Side-chain edits in a minibinder against a probable Chlamydia dihydroneopterin aldolase

The target was a probable dihydroneopterin aldolase from Chlamydia, or one domain of it: MLLYRLDIADFRVWVSIGVSEQERHYPQPVLVSLSLFFKEEPKACSTDKVSDSVCYAELVSLIEEVATNNPCALIERLAKVLLEKIEKALAGQVSRIDLRVSKERPPIPDLLSPVSFSISREVP

The starting design was a minibinder of 85 residues: GLSPAQTAVLYENRLADFLELLERNRRNGGGYGIEPIMAAAFEVALDYFKFTGDREVLRYVLEELRREDADYAAELVARYRAALQ

Folding the sequences together gives this model.
Amino acid sequence: MLLYRLDIADFRVWVSIGVSEQERHYPQPVLVSLSLFFKEEPKACSTDKVSDSVCYAELVSLIEEVATNNPCALIERLAKVLLEKIEKALAGQVSRIDLRVSKERPPIPDLLSPVSFSISREVP
Amino acid sequence: GLSPAQTAVLYENRLADFLELLERNRRNGGGYGIEPIMAAAFEVALDYFKFTGDREVLRYVLEELRREDADYAAELVARYRAALQ
Repeated sequence: MLLYRLDIADFRVWVSIGVSEQERHYPQPVLVSLSLFFKEEPKACSTDKVSDSVCYAELVSLIEEVATNNPCALIERLAKVLLEKIEKALAGQVSRIDLRVSKERPPIPDLLSPVSFSISREVP
Repeated sequence: GLSPAQTAVLYENRLADFLELLERNRRNGGGYGIEPIMAAAFEVALDYFKFTGDREVLRYVLEELRREDADYAAELVARYRAALQ
């Protein structure tokens, strides 16, 4: 049995996010990583047609639209909102979604790496 | 709210982010759409100056913006001065 997965690693979106108004005033870089596990072989594997697969260009456009139109204080909330929208958009096609949302440059002195929140969702 | 140290880091991060976008655009052969990035970098540099009094960071950012597009950088400065009147 073959398993099929599409990955988007570190798609950067510029969002107004943070608990304080100062942090939300300027958009900041947030990284979105996504793994989609398909229920069955995508038809594109046989047809070589983009219409027979998940269009990743449309998917990243959805992520950007959702992130910019749903202001959040916390990356946990943004991750939950993104997951719900992605699951709805891909209804019936995927069995699992792994999502990670990272604040690339948190405003904390000496904290040099991103802060991330991850969700793994089994889809019925 | 952010502490003063956290606020300083916030502005420094935004400046680095926007200046990196300008550099990346330059490396990719330049292109349309750099003016909003230049405007954002200028605005953050002004807010950093208001918060810290550090004129040297503002001067550095203006030099970088002039290297990118001298005419638009001059327009930003003029626009800011007009808004203060």

The site on the target comprised a strand surface bearing Arg12, Trp14, Gln28 and Pro29, a stretch of helix and loop from Ser20 to Pro27, and a proline-rich loop from Arg105 to Pro109. The binder laid its first helix across these features, while its second helix met target Tyr26. All structures and binding outcomes here were predicted by a model, and none was measured.

Each variant was made from the template, meaning the best design so far, and its edits were carried forward only if it ranked higher.

With p.Asp17Leu in place, the binder was predicted to hold the target more loosely. In the first helix, Asp17 had rested against target Trp14 and Pro29 and formed a salt bridge with Arg105. The variant could not be placed with confidence, so its contacts were unknown, but leucine cannot supply the charge for that bridge, which may explain the loss.

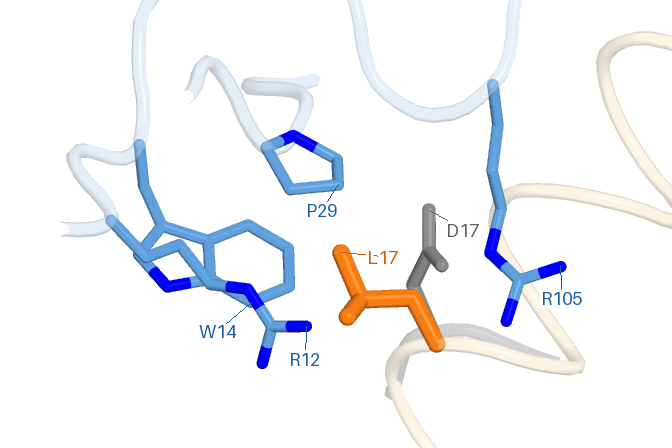
The p.Asp17Leu variant is laid onto the template's pose near target Arg12, Trp14, Pro29 and Arg105, with the old side chain gray, the new one orange and target residues blue. Here and below, any dashes link polar atoms that lie close in one sampled model; a bond that most other predictions lack is treated as absent in the text.

According to the model, p.Arg24Glu likely enhanced binding by a large margin. Arg24, further along the binder's first helix, had held a positive charge close to target Arg12, whereas glutamate formed a salt bridge with it. Removing a repulsion and adding an attraction in one step probably accounted for the size of the gain. This variant became the template.

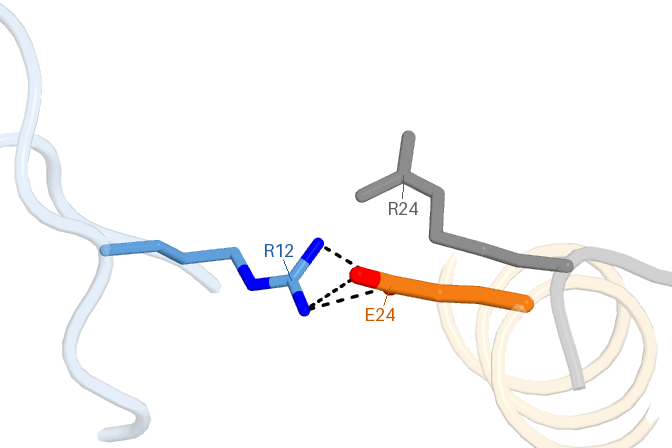
The p.Arg24Glu edit is shown beside target Arg12.

Against the template, the variant combining p.Arg14Lys and p.Glu43Asp was predicted to bind far worse. Binder Arg14 had lain against target Tyr26 and Gln28, and Glu43, in the second helix, against Tyr26. No reliable pose emerged for the variant. Both edits preserved charge, suggesting that side-chain length or shape mattered, although their effects could not be separated.

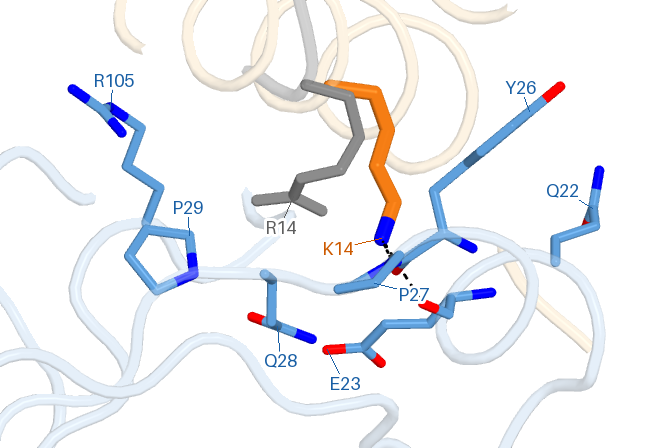
The p.Arg14Lys edit is shown with nearby target residues, including Tyr26, Gln28 and Arg105.

In this model, p.Arg14Val appeared to leave the binder much worse at binding. Valine still touched target Tyr26 but no longer reached Gln28, and binder Phe18 and Glu43 both lost their packing against Tyr26. The long arginine may therefore have helped to organize several side chains around the tyrosine, a role that a short, branched residue could not fill.

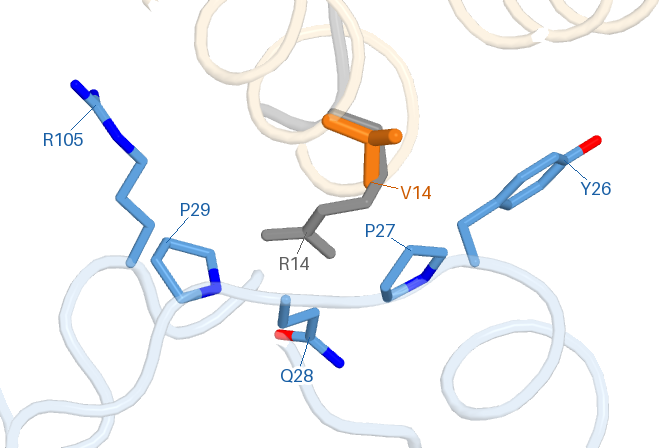
The p.Arg14Val edit is shown with target Tyr26, Pro27, Gln28, Pro29 and Arg105.

Predicted affinity for the p.Val9Ala variant stayed about the same. Alanine, early in the first helix, met target Pro107 and Pro109 as valine had. Binder Leu2 gained contact with target Gln22, and binder Arg14 a hydrogen bond to the backbone of Arg105, without net benefit. A methyl group apparently sufficed against the prolines, but the template kept Val9.

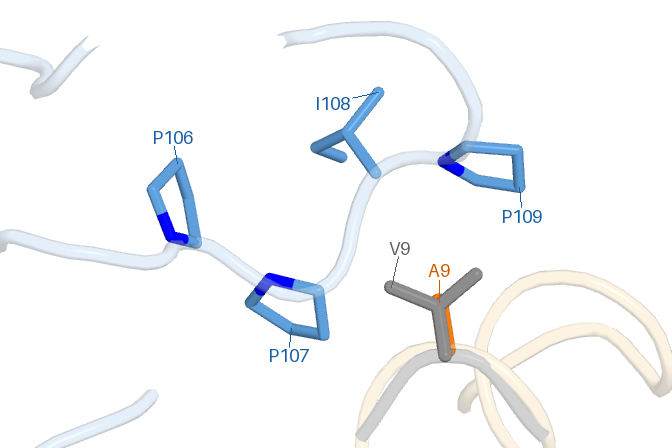
The p.Val9Ala edit is shown against the target loop from Pro106 to Pro109.

The p.Leu65Ala variant showed essentially unchanged binding in the prediction. Position 65 lay in the binder's third helix, where neither side chain made lasting contact with the target. Binder Leu2 and Thr7 gained contacts with target Gln22, but these shifts brought no evident advantage.

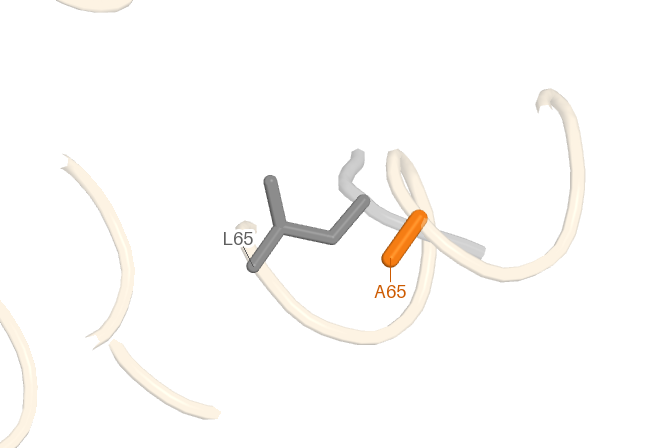
The p.Leu65Ala edit is shown with no target residue near enough to draw.

Once p.Ala16Val was introduced, the binder was predicted to hold the target more tightly. Ala16, in the first helix, had only grazed target Arg105, whereas valine packed against it. Arginine has a hydrocarbon stem as well as a charged tip, and the two added methyl groups probably buried more of its surface. Val16 joined Glu24 in the template.

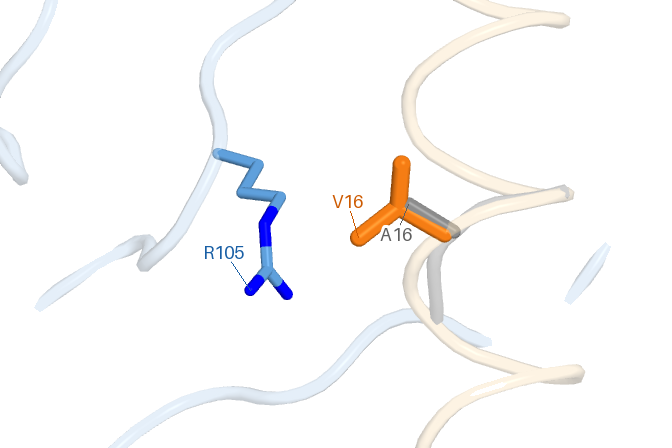
The p.Ala16Val edit is shown beside target Arg105.

By the model's account, p.Val9Ala, repeated on the new template, likely had little effect on binding. Alanine again retained contact with target Pro107 and Pro109. Binder Tyr11 gained packing with target Tyr26, while binder Arg14 and Glu43 gained hydrogen bonds to the target's Arg105 backbone and His25, respectively. Added contacts thus did not guarantee a better rank, and Val9 remained.

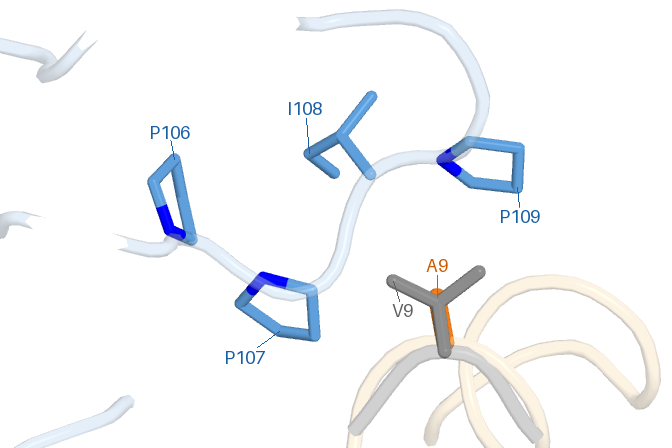
The p.Val9Ala edit is shown with target Pro106, Pro107, Ile108 and Pro109.

Compared with the template, the p.Leu10Phe variant bound worse in the model. Leu10, in the first helix, had fitted among target Gln22, Glu23 and Pro107. Phenylalanine kept these neighbors and reached Tyr26, while binder Leu2 and Tyr11 gained contacts with target Glu23 and Gln22, respectively. The contacts did not explain the loss, though the rigid ring may have fitted the space less comfortably.

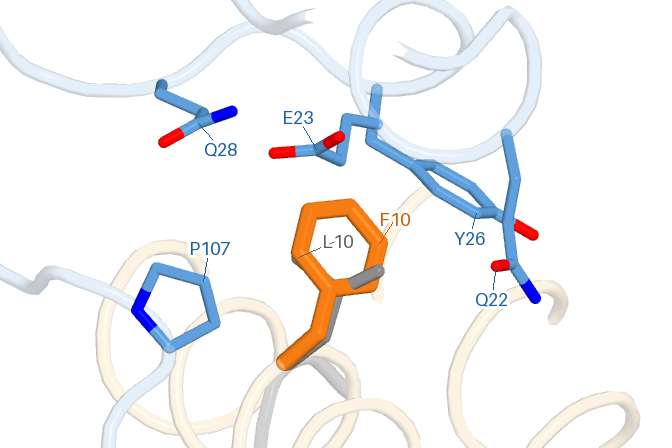
The p.Leu10Phe edit is shown among target Gln22, Glu23, Tyr26, Gln28 and Pro107.

As modelled, p.Leu10Met appeared to leave the binder no better or worse at binding. Methionine had the same partners as leucine, and new packing arose between binder Leu2, Gln6 and Asp47 and target Pro107, Ile108 and Tyr26, respectively. A flexible chain of similar volume seemed acceptable where an aromatic ring had been costly. The template kept Leu10.

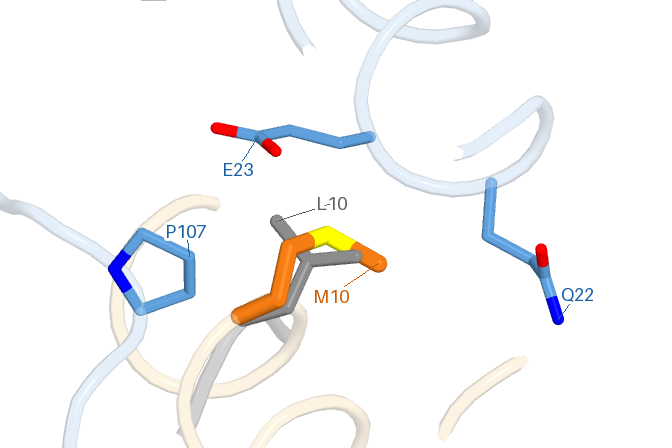
The p.Leu10Met edit is shown among target Gln22, Glu23 and Pro107.

Predicted affinity for the p.Asp47Thr variant went down. Asp47, in the second helix, had formed a hydrogen bond with target Tyr26, but threonine made no consistent target contact. Binder Phe18 also lost its packing with target Pro27. Tyr26 gained packing from binder Ala40 and a hydrogen bond from Glu43, which apparently did not make up for the missing aspartate.

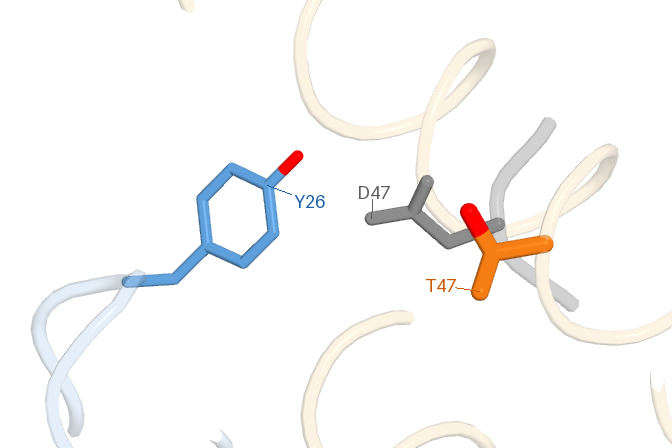
The p.Asp47Thr edit is shown beside target Tyr26.

The variant carrying p.Phe18Tyr and p.Leu21Ala showed improved predicted binding. In the first helix, Phe18 had touched target Trp14, Tyr26 and Pro27. Tyrosine stayed against Trp14 and formed a hydrogen bond to the backbone of Pro27. Ala21 kept the contact that leucine had made with Trp14, which binder Ile37 now also reached, and binder Leu10 and Tyr11 gained packing with target Tyr26. The added hydroxyl, the reduced bulk or both could have seated the helix better, since neither edit was tested alone. Both entered the template.

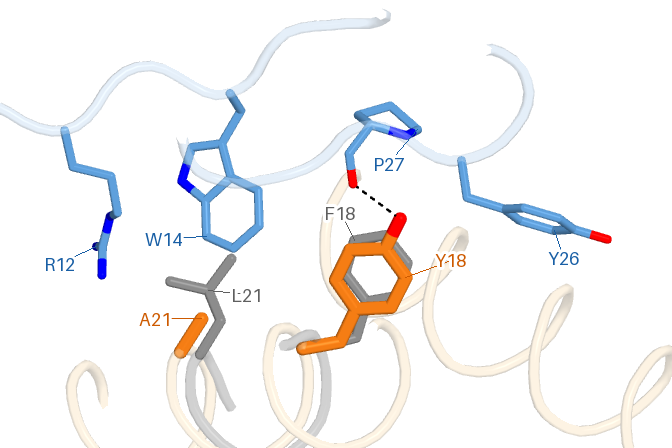
The p.Phe18Tyr and p.Leu21Ala edits are shown with target Arg12, Trp14, Tyr26 and Pro27.

With p.Asp47Ile in place, the binder was expected to hold the target more loosely. Isoleucine lay against target Tyr26 but could not reproduce the aspartate's hydrogen bond. Binder Glu43 switched its hydrogen bond from target His25 to Tyr26, and binder Leu10 and Ile37 lost contact with Tyr26 and Trp14, respectively. Nonpolar packing seemed a poor substitute for the polar interaction.

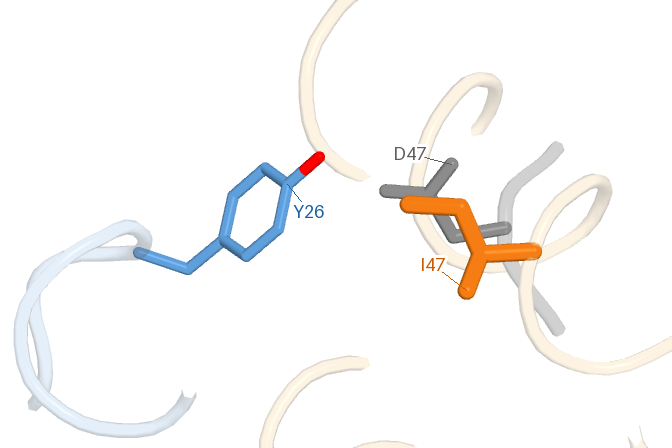
The p.Asp47Ile edit is shown beside target Tyr26.

The model indicated that p.Asp47Phe likely diminished binding greatly. Phenylalanine also exchanged the hydrogen bond for packing against target Tyr26, and binder Glu43 again bonded to that tyrosine. Binder Leu10 and Tyr11 both lost contact with it, and Ile37 parted from target Trp14. The bulky ring may have disturbed the surrounding fit, compounding the loss of the carboxylate.

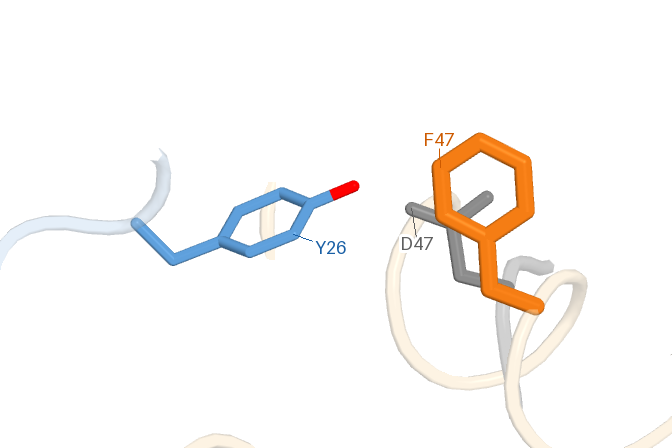
The p.Asp47Phe edit is shown beside target Tyr26.

Relative to the template, the p.Leu2Phe variant was predicted to bind about equally well. Leu2, in the binder's N-terminal loop, had touched target Ser20 and Gln22 and made a backbone hydrogen bond to Gln22. Phenylalanine extended the packing to Glu23 and Pro107 but lacked that bond. The changes may have offset each other, and Leu2 stayed.

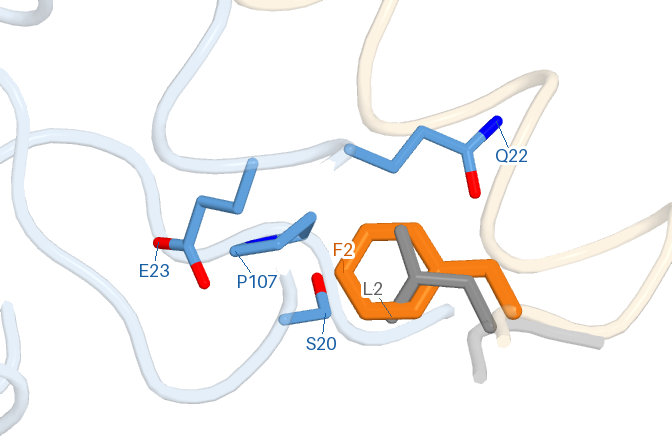
The p.Leu2Phe edit is shown with target Ser20, Gln22, Glu23 and Pro107.

In this model, p.Asn13His appeared to leave the binder better at binding. Like asparagine, histidine at this first-helix position packed against target Arg105 and formed hydrogen bonds to the backbone of Arg105 and Pro106. Elsewhere, binder Gln6 gained packing with target Pro109, and binder Asp47 with Tyr26. The unchanged local contacts did not explain the gain, although the imidazole ring may have filled the space more closely. His13 was carried forward.

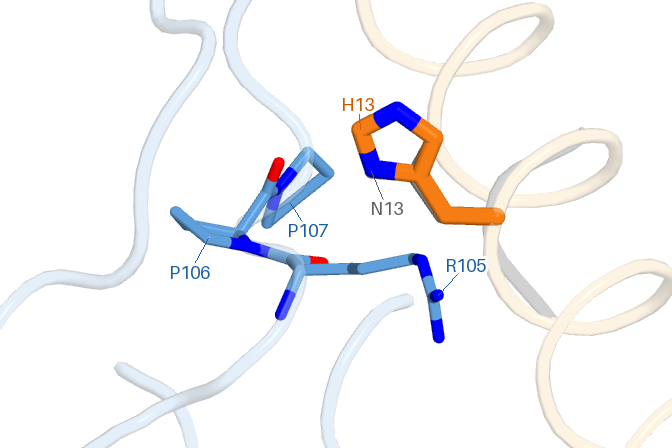
The p.Asn13His edit is shown with target Arg105, Pro106 and Pro107.

Predicted affinity for the variant combining p.His13Met and p.Asp17Gly fell sharply. The model could not position this binder reliably. A methionine side chain cannot replace the hydrogen bonds from His13 to the target backbone, while glycine gives up the salt bridge to target Arg105 and the packing with Trp14 and Pro29, and tends to destabilize helices. Either edit or both could have caused the loss.

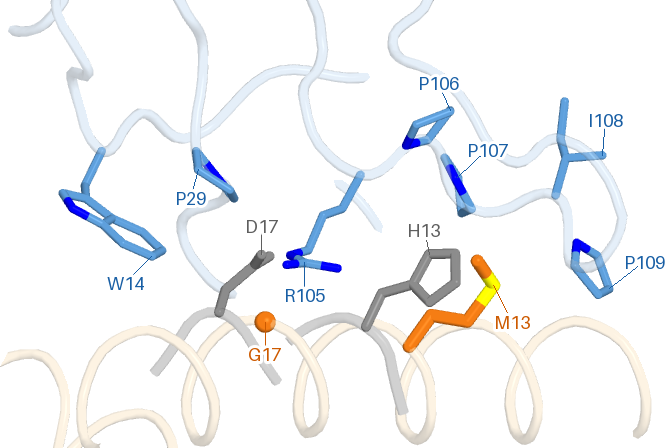
The p.His13Met and p.Asp17Gly edits are shown with target Trp14, Pro29 and the loop from Arg105 to Pro109.

The p.Asp47Pro variant showed reduced binding in the prediction. Asp47 had both packed against target Tyr26 and bonded to it, whereas proline scarcely reached it, and binder Leu10 lost contact with it too. Proline may have strained the second helix, but loss of the aspartate's hydrogen bond was common to every replacement here and offered the simpler explanation.

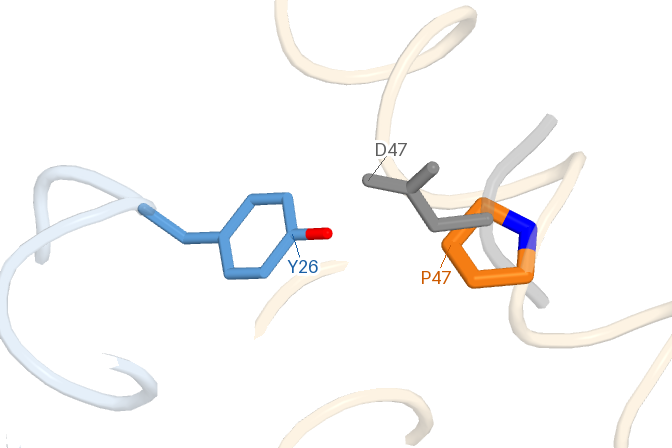
The p.Asp47Pro edit is shown beside target Tyr26.

The best design carried p.Asn13His, p.Ala16Val, p.Phe18Tyr, p.Leu21Ala and p.Arg24Glu. It was predicted to bind far better than the starting design, with a confidently modelled interface. Its sequence was: GLSPAQTAVLYEHRLVDYLEALEENRRNGGGYGIEPIMAAAFEVALDYFKFTGDREVLRYVLEELRREDADYAAELVARYRAALQ

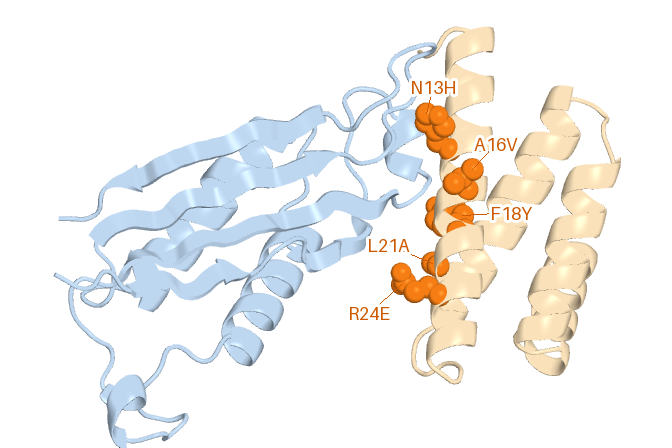
The whole final complex is shown with the target pale blue, the binder pale orange and the side chains that differ from the start as orange spheres.

For this target, the predictions favored a first helix that complemented the arginines of the site. Binder Glu24 paired with target Arg12, while target Arg105 was surrounded by the acidic Asp17 and Glu20, the small nonpolar Val16, and His13, which also bonded to the loop backbone. Near target Trp14, binder Tyr18 and Ala21 were favored as a pair. Target Tyr26 was best served by a long arginine at binder position 14 and a hydrogen-bonding aspartate at 47, with Glu43 alongside. Leucine or methionine suited binder position 10, and positions 2, 9 and 65 tolerated the replacements tried.

The predictions argued against giving the binder a positive charge at position 24, leucine at 17, valine at 14, phenylalanine at 10, or any of the tested substitutes for Asp47, especially phenylalanine. They also strongly disfavored Met13 with Gly17, and Lys14 with Asp43, even though the latter pair conserved both charges.